# A nanobody at the surface of a tRNA adenosine deaminase

The target was tRNA(adenine(34)) deaminase from an unclassified Hydrogenobaculum: MQIEYIEQKLLELCKEAIAQDRIPVSAVVTKNDEIVSWAFNGIKSIEHAEIIALEKAMNVLNAKRLDGCNIYVSLEPCPMCTYAISLARIEKVYFFSLDDKKGAILSNANIIDHFELKLKWEYKKNSDFENMLKGYFKNKRRLTVLK

The starting binder was a nanobody of 126 residues: QVQLVESGGGLVQAGGSLRLSCAASGRTFRINAMGWFRQAPGKEREIVGAIAMLSGRTYYADSVRGRVTISRDYAQNTVYLQMNSLKPEDTAVYYCAAGDGNLLKPNLSASDFDYWGQGTQVTVSS

Backbone model:
């Protein structure tokens, strides 16, 4: 499986989020090296890309849990999303940029270790995602919406 | 909105070979599978084959198995159809198709694809 293909998909999803005036965060769920679902941030406060992608994946697979699935996220998950990913039984979360304010794996706290969650994780830096997020908030300074 | 542009169609003698290409542009994040369909005069549109863009896993219709190969360039969102040992009954308009398509499902059909090209004519002369 080509992780670079997934990074490209996440980047295109972030561009679409910007086109719809949404915070450019995106997520992709995979199973058996196939894409099961994808999303970018919604309008409502708890409609994070991860939450939307998880729910879509459960619907696509007609399942209550996502055993054997991985999730790829453009930005380090917050506490809400990290725990939701664990509850869904995602095997591994990949993220490509850090969230200095609300990141729950590396940046502020490691809730995976704190709560002894079985969720595996991997960080791979890709500055395109950081640059898109900075650019979005620079252009929307007066309408700041924190993820 | 996804745009699909086919190329490579034309006239070829029986026994010959032809390579079709299809390039996708626009909102390509909506594309997880690409494929080829064909429609001969007076017949229903039928699948030729498909490819999953992430894994490269392929599907081929029985009528063409062993004579065609589908490949992809995922970096450019392009799919290719190599056709060999062409027969007059392969004469048809060939359509590129793309969609969110989950190839975990058996029996792919036209309803599994959301975006379509305008088609390219392939004519095989005797």
């Amino acid at each position: 499986m080509q992780i670079e293909y997934i990074e490209q998909k996440l980047l295109e999803l972030c561009k679409e989020a910007i086109a719809q005036d949404r915070i450019p965060v995106s997520a992709v769920v995979t199973k058996n090296d196939e894409i099961v679902s994808w999303a970018f941030n919604g309008i409502k406060s708890i409609e994070h890309a991860e939450i939307i992608a998880l729910e879509k994946a459960m619907n696509v697979l007609n399942a209550k849990r996502l055993d054997g699935c991985n999730i790829y996220v453009s930005l380090e998950p917050c506490p809400m999303c990290t725990y939701a990913i664990s509850l869904a039984r995602i095997e591994k979360v990949y993220f490509f940029s850090l969230d200095d304010k609300k990141g729950a794996i590396l940046s502020n706290a490691n809730i995976i270790d704190h709560f002894e969650l079985k969720l595996k994780w991997e960080y791979k830096k890709n500055s395109d995602f950081e640059n898109m997020l900075k650019g979005y908030f620079k252009n929307k300074r007066r309408l700041t919406v924190l993820k | 909105q996804v745009q699909l542009v086919e190329s490579g169609g034309g006239l070829v003698q029986a026994g010959g070979s032809l390579r079709l290409s299809c390039a996708a542009s626009g909102r390509t994040f909506r594309i997880n599978a690409m494929g080829w369909f064909r429609q001969a005069p007076g017949k229903e549109r039928e699948i030729v084959g498909a490819i999953a863009m992430l894994s490269g896993r392929t599907y081929y219709a029985d009528s063409v198995r062993g004579r065609v190969t589908i490949s992809r360039d995922y970096a450019q969102n392009t799919v290719y159809l190599q056709m060999n040992s062409l027969k007059p009954e392969d004469t048809a308009v060939y359509y590129c198709a793309a969609g969110d398509g989950n190839l975990l499902k058996p029996n792919l059909s036209a309803s599994d694809f959301d975006y379509w090209g305008q088609g390219t004519q392939v004519t095989v002369s005797s």

The site spanned the target's N-terminal helix, from Q2 to E16, and a neighbouring loop and strand, from D33 to W38. In the binder's CDR1, R27 formed a salt bridge with target E16, while F29, I31 and N32 hydrogen-bonded to target K9. CDR2 reached target Y5 and E34, and D100 in CDR3 hydrogen-bonded to target W38. Numbering is sequential along each chain and follows no antibody scheme.

Every structure and binding effect described here came from computation, not experiment. Each variant was built on the current lead, initially the starting nanobody, and compared with it.

## N32->F

Computationally, the binder carrying N32->F bound far less favorably than the current lead. Its asparagine had hydrogen-bonded to target K9 and rested against I35. The variant could not be placed reliably, perhaps because a bulky ring without polar atoms cannot do the amide's job.

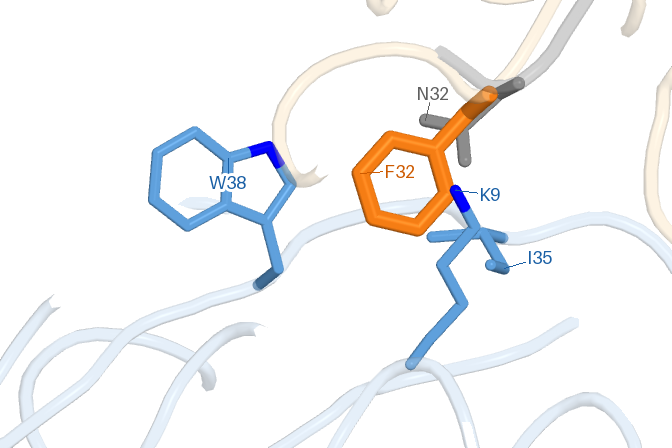
Binder N32->F near target K9, I35 and W38, with the old side chain gray, the new one orange and target residues blue. The close-ups each come from a single predicted structure, whose polar contacts are dashed; the discussion ignores those that don't recur across predictions.

## R30->M/S55->F/R57->I/L104->G

Turning to R30->M/S55->F/R57->I/L104->G, the prediction was a severe loss of binding. Binder S55 and R57 had met target E34 with a hydrogen bond and a salt bridge, while R30 and L104 only brushed the target. No dependable complex emerged. Replacing the carboxylate's polar partners with hydrocarbon may have contributed.

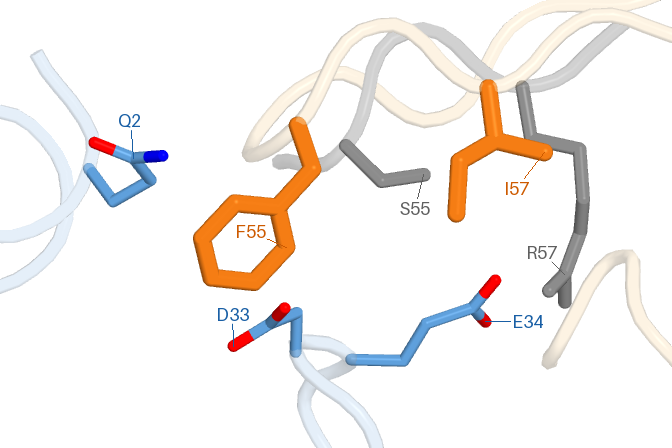
Binder S55->F and R57->I beside target Q2, D33 and E34.

## R27->K/R30->L/G101->V/L104->F

The combination R27->K/R30->L/G101->V/L104->F seemed to help modelled binding and became the current lead. Binder K27 kept the salt bridge to target E16. L30 packed against target W38 and F104 against E34, where their predecessors had made only glancing contact. Position 101 had no stable contact before or after. Fuller nonpolar packing plausibly helped, though no mutation was tested alone.

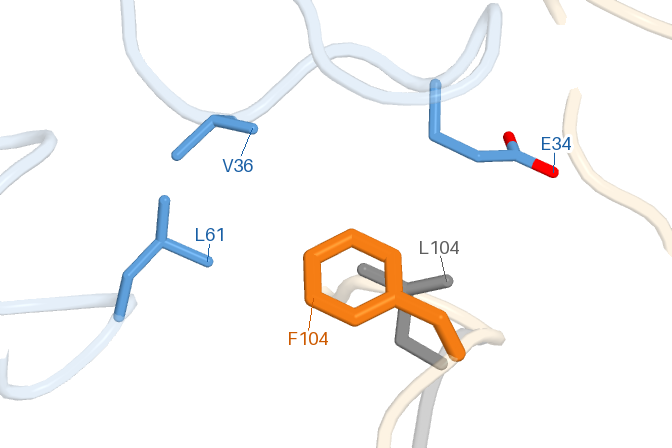
Binder L104->F with target E34, V36 and L61.

## F29->G/M53->W/L54->G/V101->Q

Predicted binding strength for F29->G/M53->W/L54->G/V101->Q was far below the current lead's. Binder F29 had covered target E12, L13, E16 and W38, and L54 had nestled among Q2, Y5, I6 and D33 to I35. Glycines erased both side chains, while tryptophan added bulk beside target Y5. Lost packing may explain why the variant found no convincing pose.

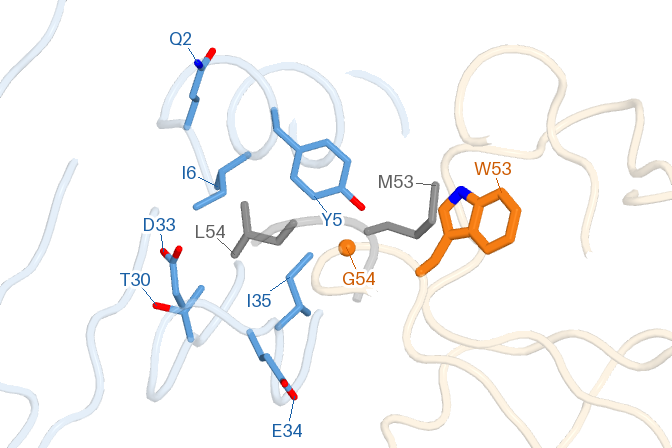
Binder L54->G and M53->W near target Q2, Y5, I6 and D33 to I35.

## F29->R/N32->Q/R57->T/D100->K

After F29->R/N32->Q/R57->T/D100->K, the binder was expected to bind much more loosely, and its placement was uncertain. The mutations put a charge where the ring had covered target L13, lengthened the amide serving K9, removed the salt bridge to E34 and reversed a charge near W38. Any of these could have been costly.

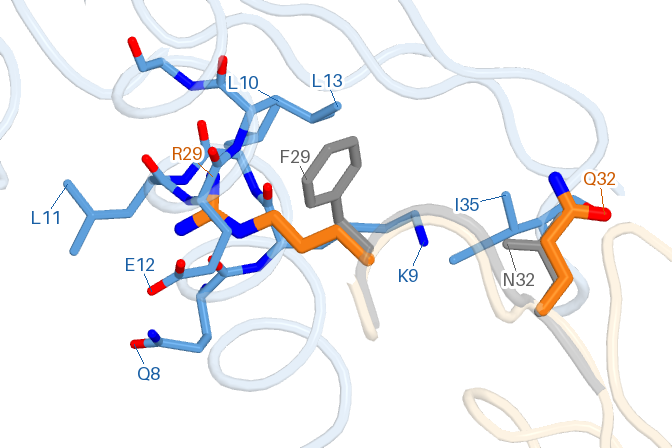
Binder F29->R and N32->Q, overlaid on the earlier design's pose, near target K9, E12, L13 and I35.

## I31->F

I31->F appeared strongly detrimental to predicted binding. The residue's backbone hydrogen bond moved from target K9 to Y5. Binder K27 lost its salt bridge to E16, and F29 lost both its bond to K9 and its packing on L13. Despite new contacts with target W38 and E34, the larger ring seemed to have shifted CDR1 out of register with the helix.

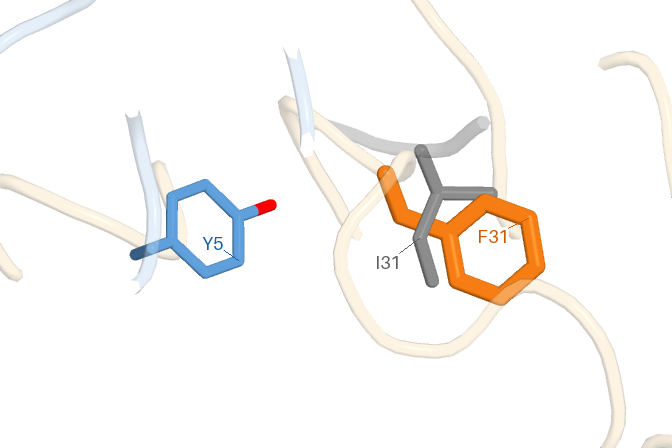
Binder I31->F beside target Y5, with the old binder overlaid on the new pose.

## K27->R/M53->I/L54->N/N102->P

In the calculations, K27->R/M53->I/L54->N/N102->P compared very poorly with the current lead and yielded no trustworthy complex. Arginine had already paired with target E16 in the starting binder, making it an unlikely culprit. A polar asparagine against target Y5 and I6 was more suspect, although branching at binder position 53 or proline in CDR3 could also have mattered.

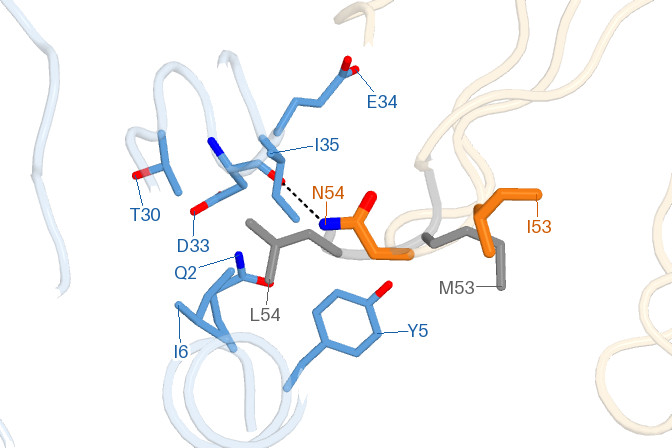
Binder L54->N and M53->I near target Q2, Y5, I6 and D33 to I35.

## S55->T

Next came S55->T, which was predicted to hurt binding greatly. Binder S55 had packed on target D33 and hydrogen-bonded to E34. Threonine kept a hydroxyl, so its branched shape may have crowded the site or strained the loop, but there was no reliable pose in which to check.

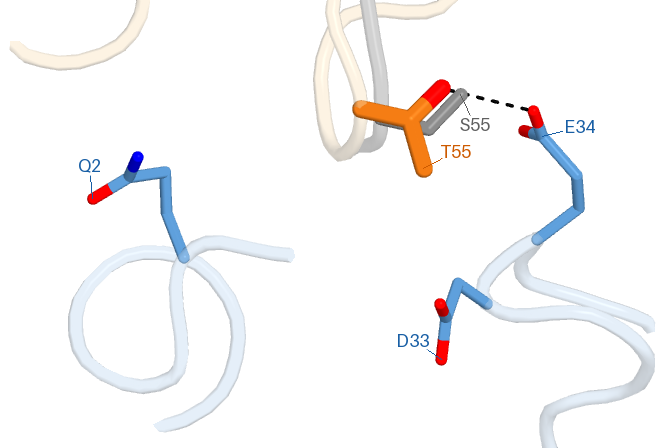
Binder S55->T with target Q2, D33 and E34.

## K27->Y

K27->Y seemed to do heavy damage to computed binding. Neutral tyrosine could not reproduce the lysine's salt bridge to target E16, and the binding mode became uncertain. Both lysine and arginine had made that bridge, suggesting that positive charge was what the position needed.

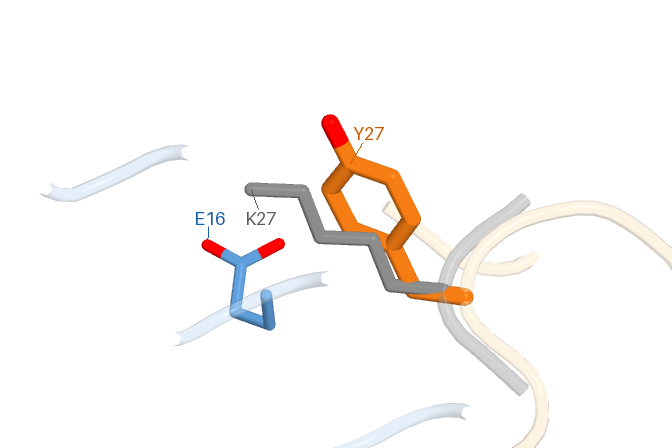
Binder K27->Y opposite target E16.

## A52->I/L54->P/S55->D/N102->T

The expected affinity of A52->I/L54->P/S55->D/N102->T fell well short of the current lead's, with no well-defined complex. Proline removed the leucine's reach toward target Y5 and I6, and aspartate brought negative charge to the acidic D33 and E34. Binder A52 and N102 had only grazed the target, and the effects of changing them could not be separated.

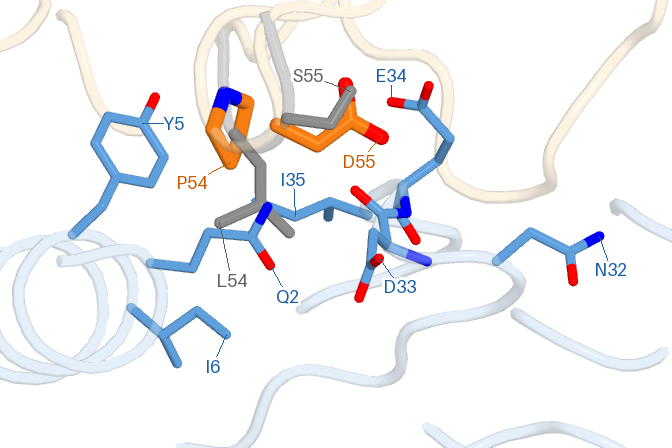
Binder L54->P and S55->D, overlaid on the earlier design's pose, near target Y5, I6, D33 and E34.

## F29->L/L30->K/N32->V/F104->L

With F29->L/L30->K/N32->V/F104->L, modelled binding became much looser and the pose ambiguous. Leucines replaced the rings lying on the target's helix and on E34, lysine replaced the nonpolar contact with W38, and valine removed the amide bonded to K9. The losses may have compounded one another.

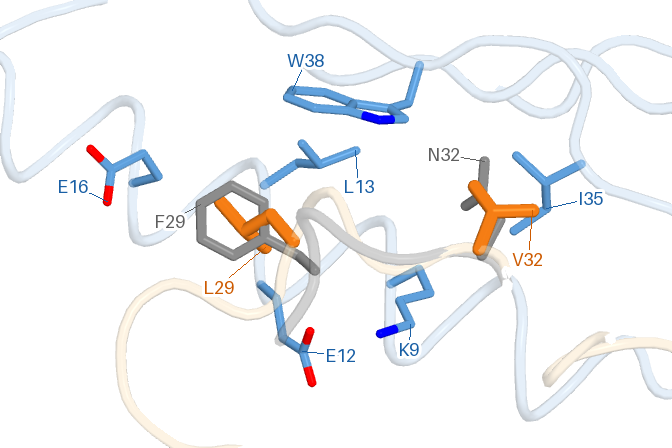
Binder F29->L and N32->V near target K9, E12, L13, E16, I35 and W38.

## T28->V/F29->M/M53->I/F104->N

T28->V/F29->M/M53->I/F104->N looked highly unfavorable for predicted binding and gave no credible placement. Binder T28 had scarcely met target K9, and M53 had leaned on Y5. Flexible methionine and small, polar asparagine may have been poor substitutes for the flat rings at binder positions 29 and 104.

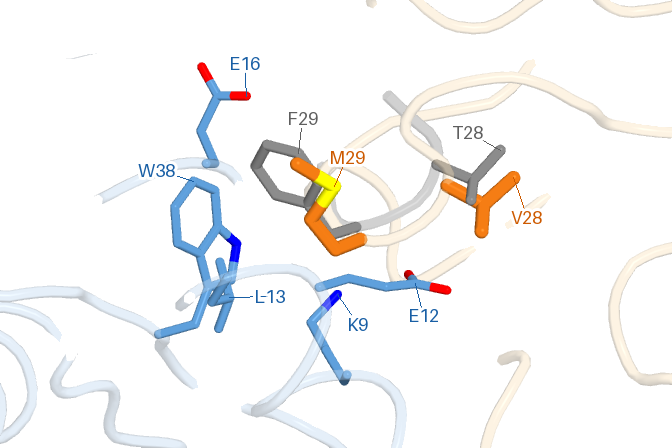
Binder F29->M and T28->V near target K9, E12, L13, E16 and W38.

## K27->R/A52->K/M53->V/R57->Y

Computationally, the binder carrying K27->R/A52->K/M53->V/R57->Y bound far worse than the current lead, in no settled orientation. The charge facing target E16 remained, so the trouble more probably lay in CDR2. There, a long lysine replaced alanine near target E34, valine shortened the reach to Y5, and tyrosine removed the arginine paired with E34.

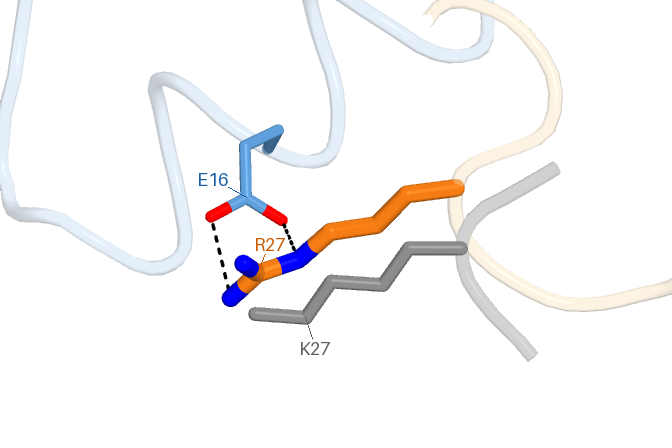
Binder K27->R opposite target E16.

## M53->L/S55->P/S109->G/A110->P

As for M53->L/S55->P/S109->G/A110->P, it helped predicted binding and became the current lead. Binder P55 gave up serine's hydrogen bond but packed on target D33 and E34, while L53 retained only light contact with Y5. Positions 109 and 110 made no lasting contact in either form.

Binder A52 now packed on target E34, the L103 backbone hydrogen-bonded to it, and D100 packed on W38. Meanwhile F29 left W38, and L54 left D33 and E34. The prolines may have favored useful loop shapes, but the gain belonged to the set as a whole.

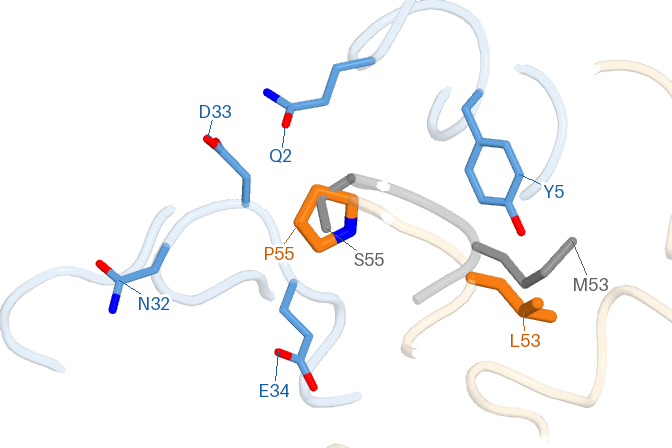
Binder S55->P and M53->L near target Q2, Y5, N32, D33 and E34.

## F104->R

F104->R seemed to hurt modelled binding badly. The ring had by now packed against target K31, E34, V36 and L61. Arginine exchanged this for a salt bridge to E34, and the hydrogen bonds from binder N32 to target K9 and from binder L103 to E34 disappeared. An ion pair apparently could not repay the loss of broad packing.

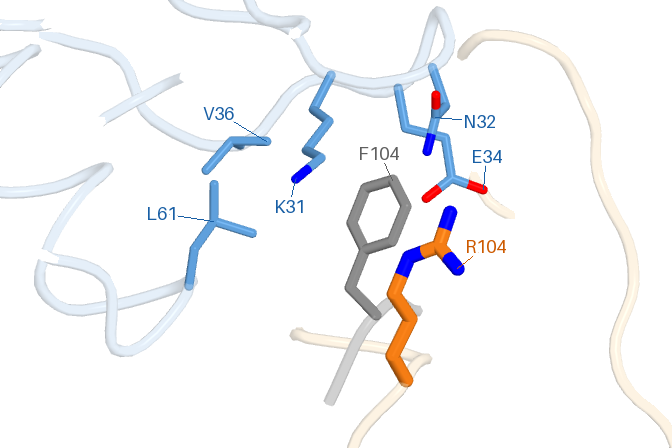
Binder F104->R among target K31, N32, E34, V36 and L61.

## L53->N

Computed binding strength for L53->N was much lower than for the current lead. Asparagine hydrogen-bonded to target Y5 and packed on it, where leucine had hardly reached. However, binder I31 lost its backbone bond to target K9, and D100 its packing on W38. The local gain may have come at the expense of the wider fit.

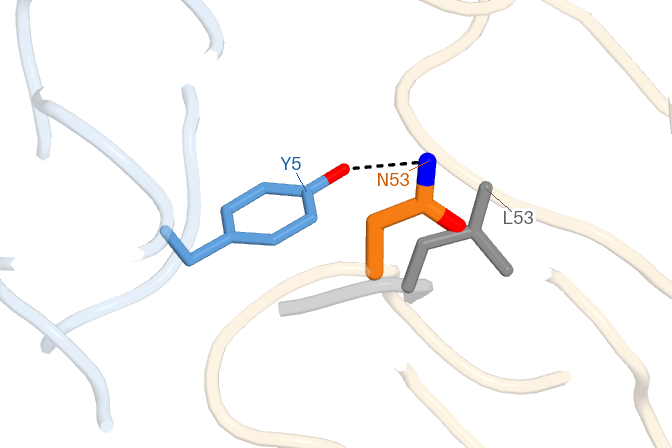
Binder L53->N beside target Y5.

## K27->R/L30->R/P55->S/F104->L

After K27->R/L30->R/P55->S/F104->L, which restored starting residues, the binder was predicted to bind more loosely. The salt bridge to target E16 survived, and S55 regained its hydrogen bond to E34. But R30 only skimmed target W38, L104 held no stable contact, and the L103 backbone bond to E34 vanished. Recovered packing by binder F29, L53 and L54 evidently did not compensate.

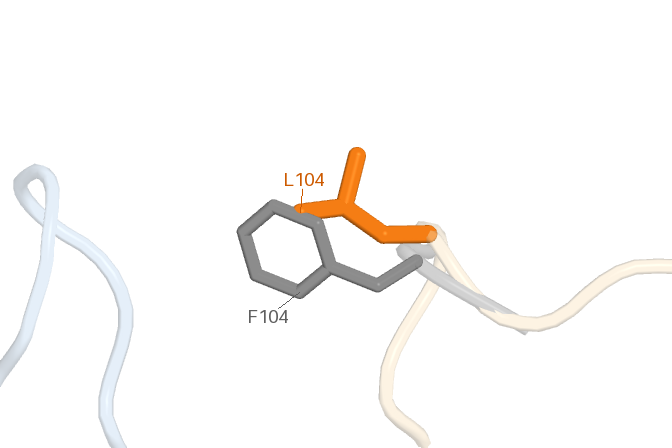
Binder F104->L, with the old binder overlaid on the new pose and no target residue close enough to draw.

## N102->T

N102->T appeared beneficial to predicted binding and was kept. Asparagine had simply packed on target E34, whereas threonine hydrogen-bonded to it and packed on V36 and V60. Binder F104 also gained contact with target N32. A hydroxyl paired with a methyl group probably suited this boundary between charged and nonpolar surface. The same mutation had been part of an unfavorable combination earlier, showing how little a group's outcome can say about one member.

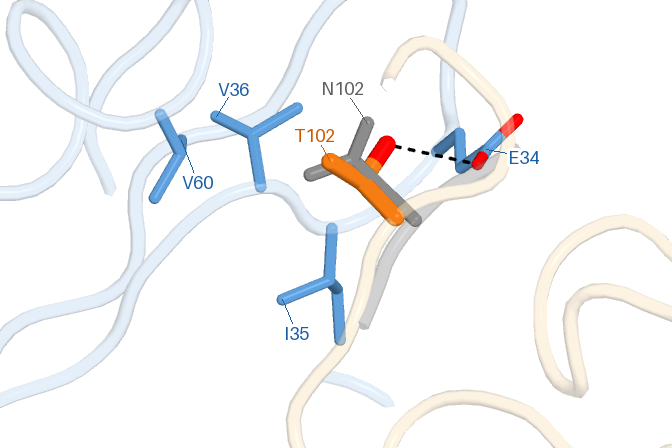
Binder N102->T with target E34, I35, V36 and V60.

## The resulting design

The best design carried R27->K/R30->L/M53->L/S55->P/G101->V/N102->T/L104->F/S109->G/A110->P. It had a confidently modelled interface and was predicted to bind far better than the starting nanobody.

Its sequence was: QVQLVESGGGLVQAGGSLRLSCAASGKTFLINAMGWFRQAPGKEREIVGAIALLPGRTYYADSVRGRVTISRDYAQNTVYLQMNSLKPEDTAVYYCAAGDVTLFKPNLGPSDFDYWGQGTQVTVSS

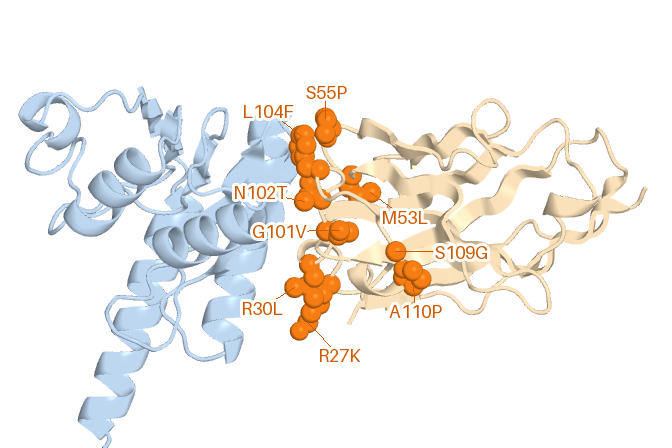
The whole final complex, with the target pale blue, the binder pale orange and side chains that differ from the start as orange spheres.

## What the target asks of a binder

Along the target's helix, the predictions favored a positive charge at binder position 27 facing E16, and I31 and N32 holding K9. They also favored nonpolar packing by binder F29 over target L13, L54 against Y5 and I6, and L30 beside D100 on W38, although these positions were changed only in combinations.

Around target E34, they favored a mixed shell: a salt bridge from binder R57, hydrogen bonds from T102 and the L103 backbone, and packing from A52, P55 and an aromatic F104 that extended to target L61.

The predictions argued against phenylalanine at binder positions 31 and 32, loss of the charge at 27, threonine at 55, asparagine at 53 and arginine at 104. A new polar contact was favored when it came with added packing and left the existing bonds to target K9 and E34 intact.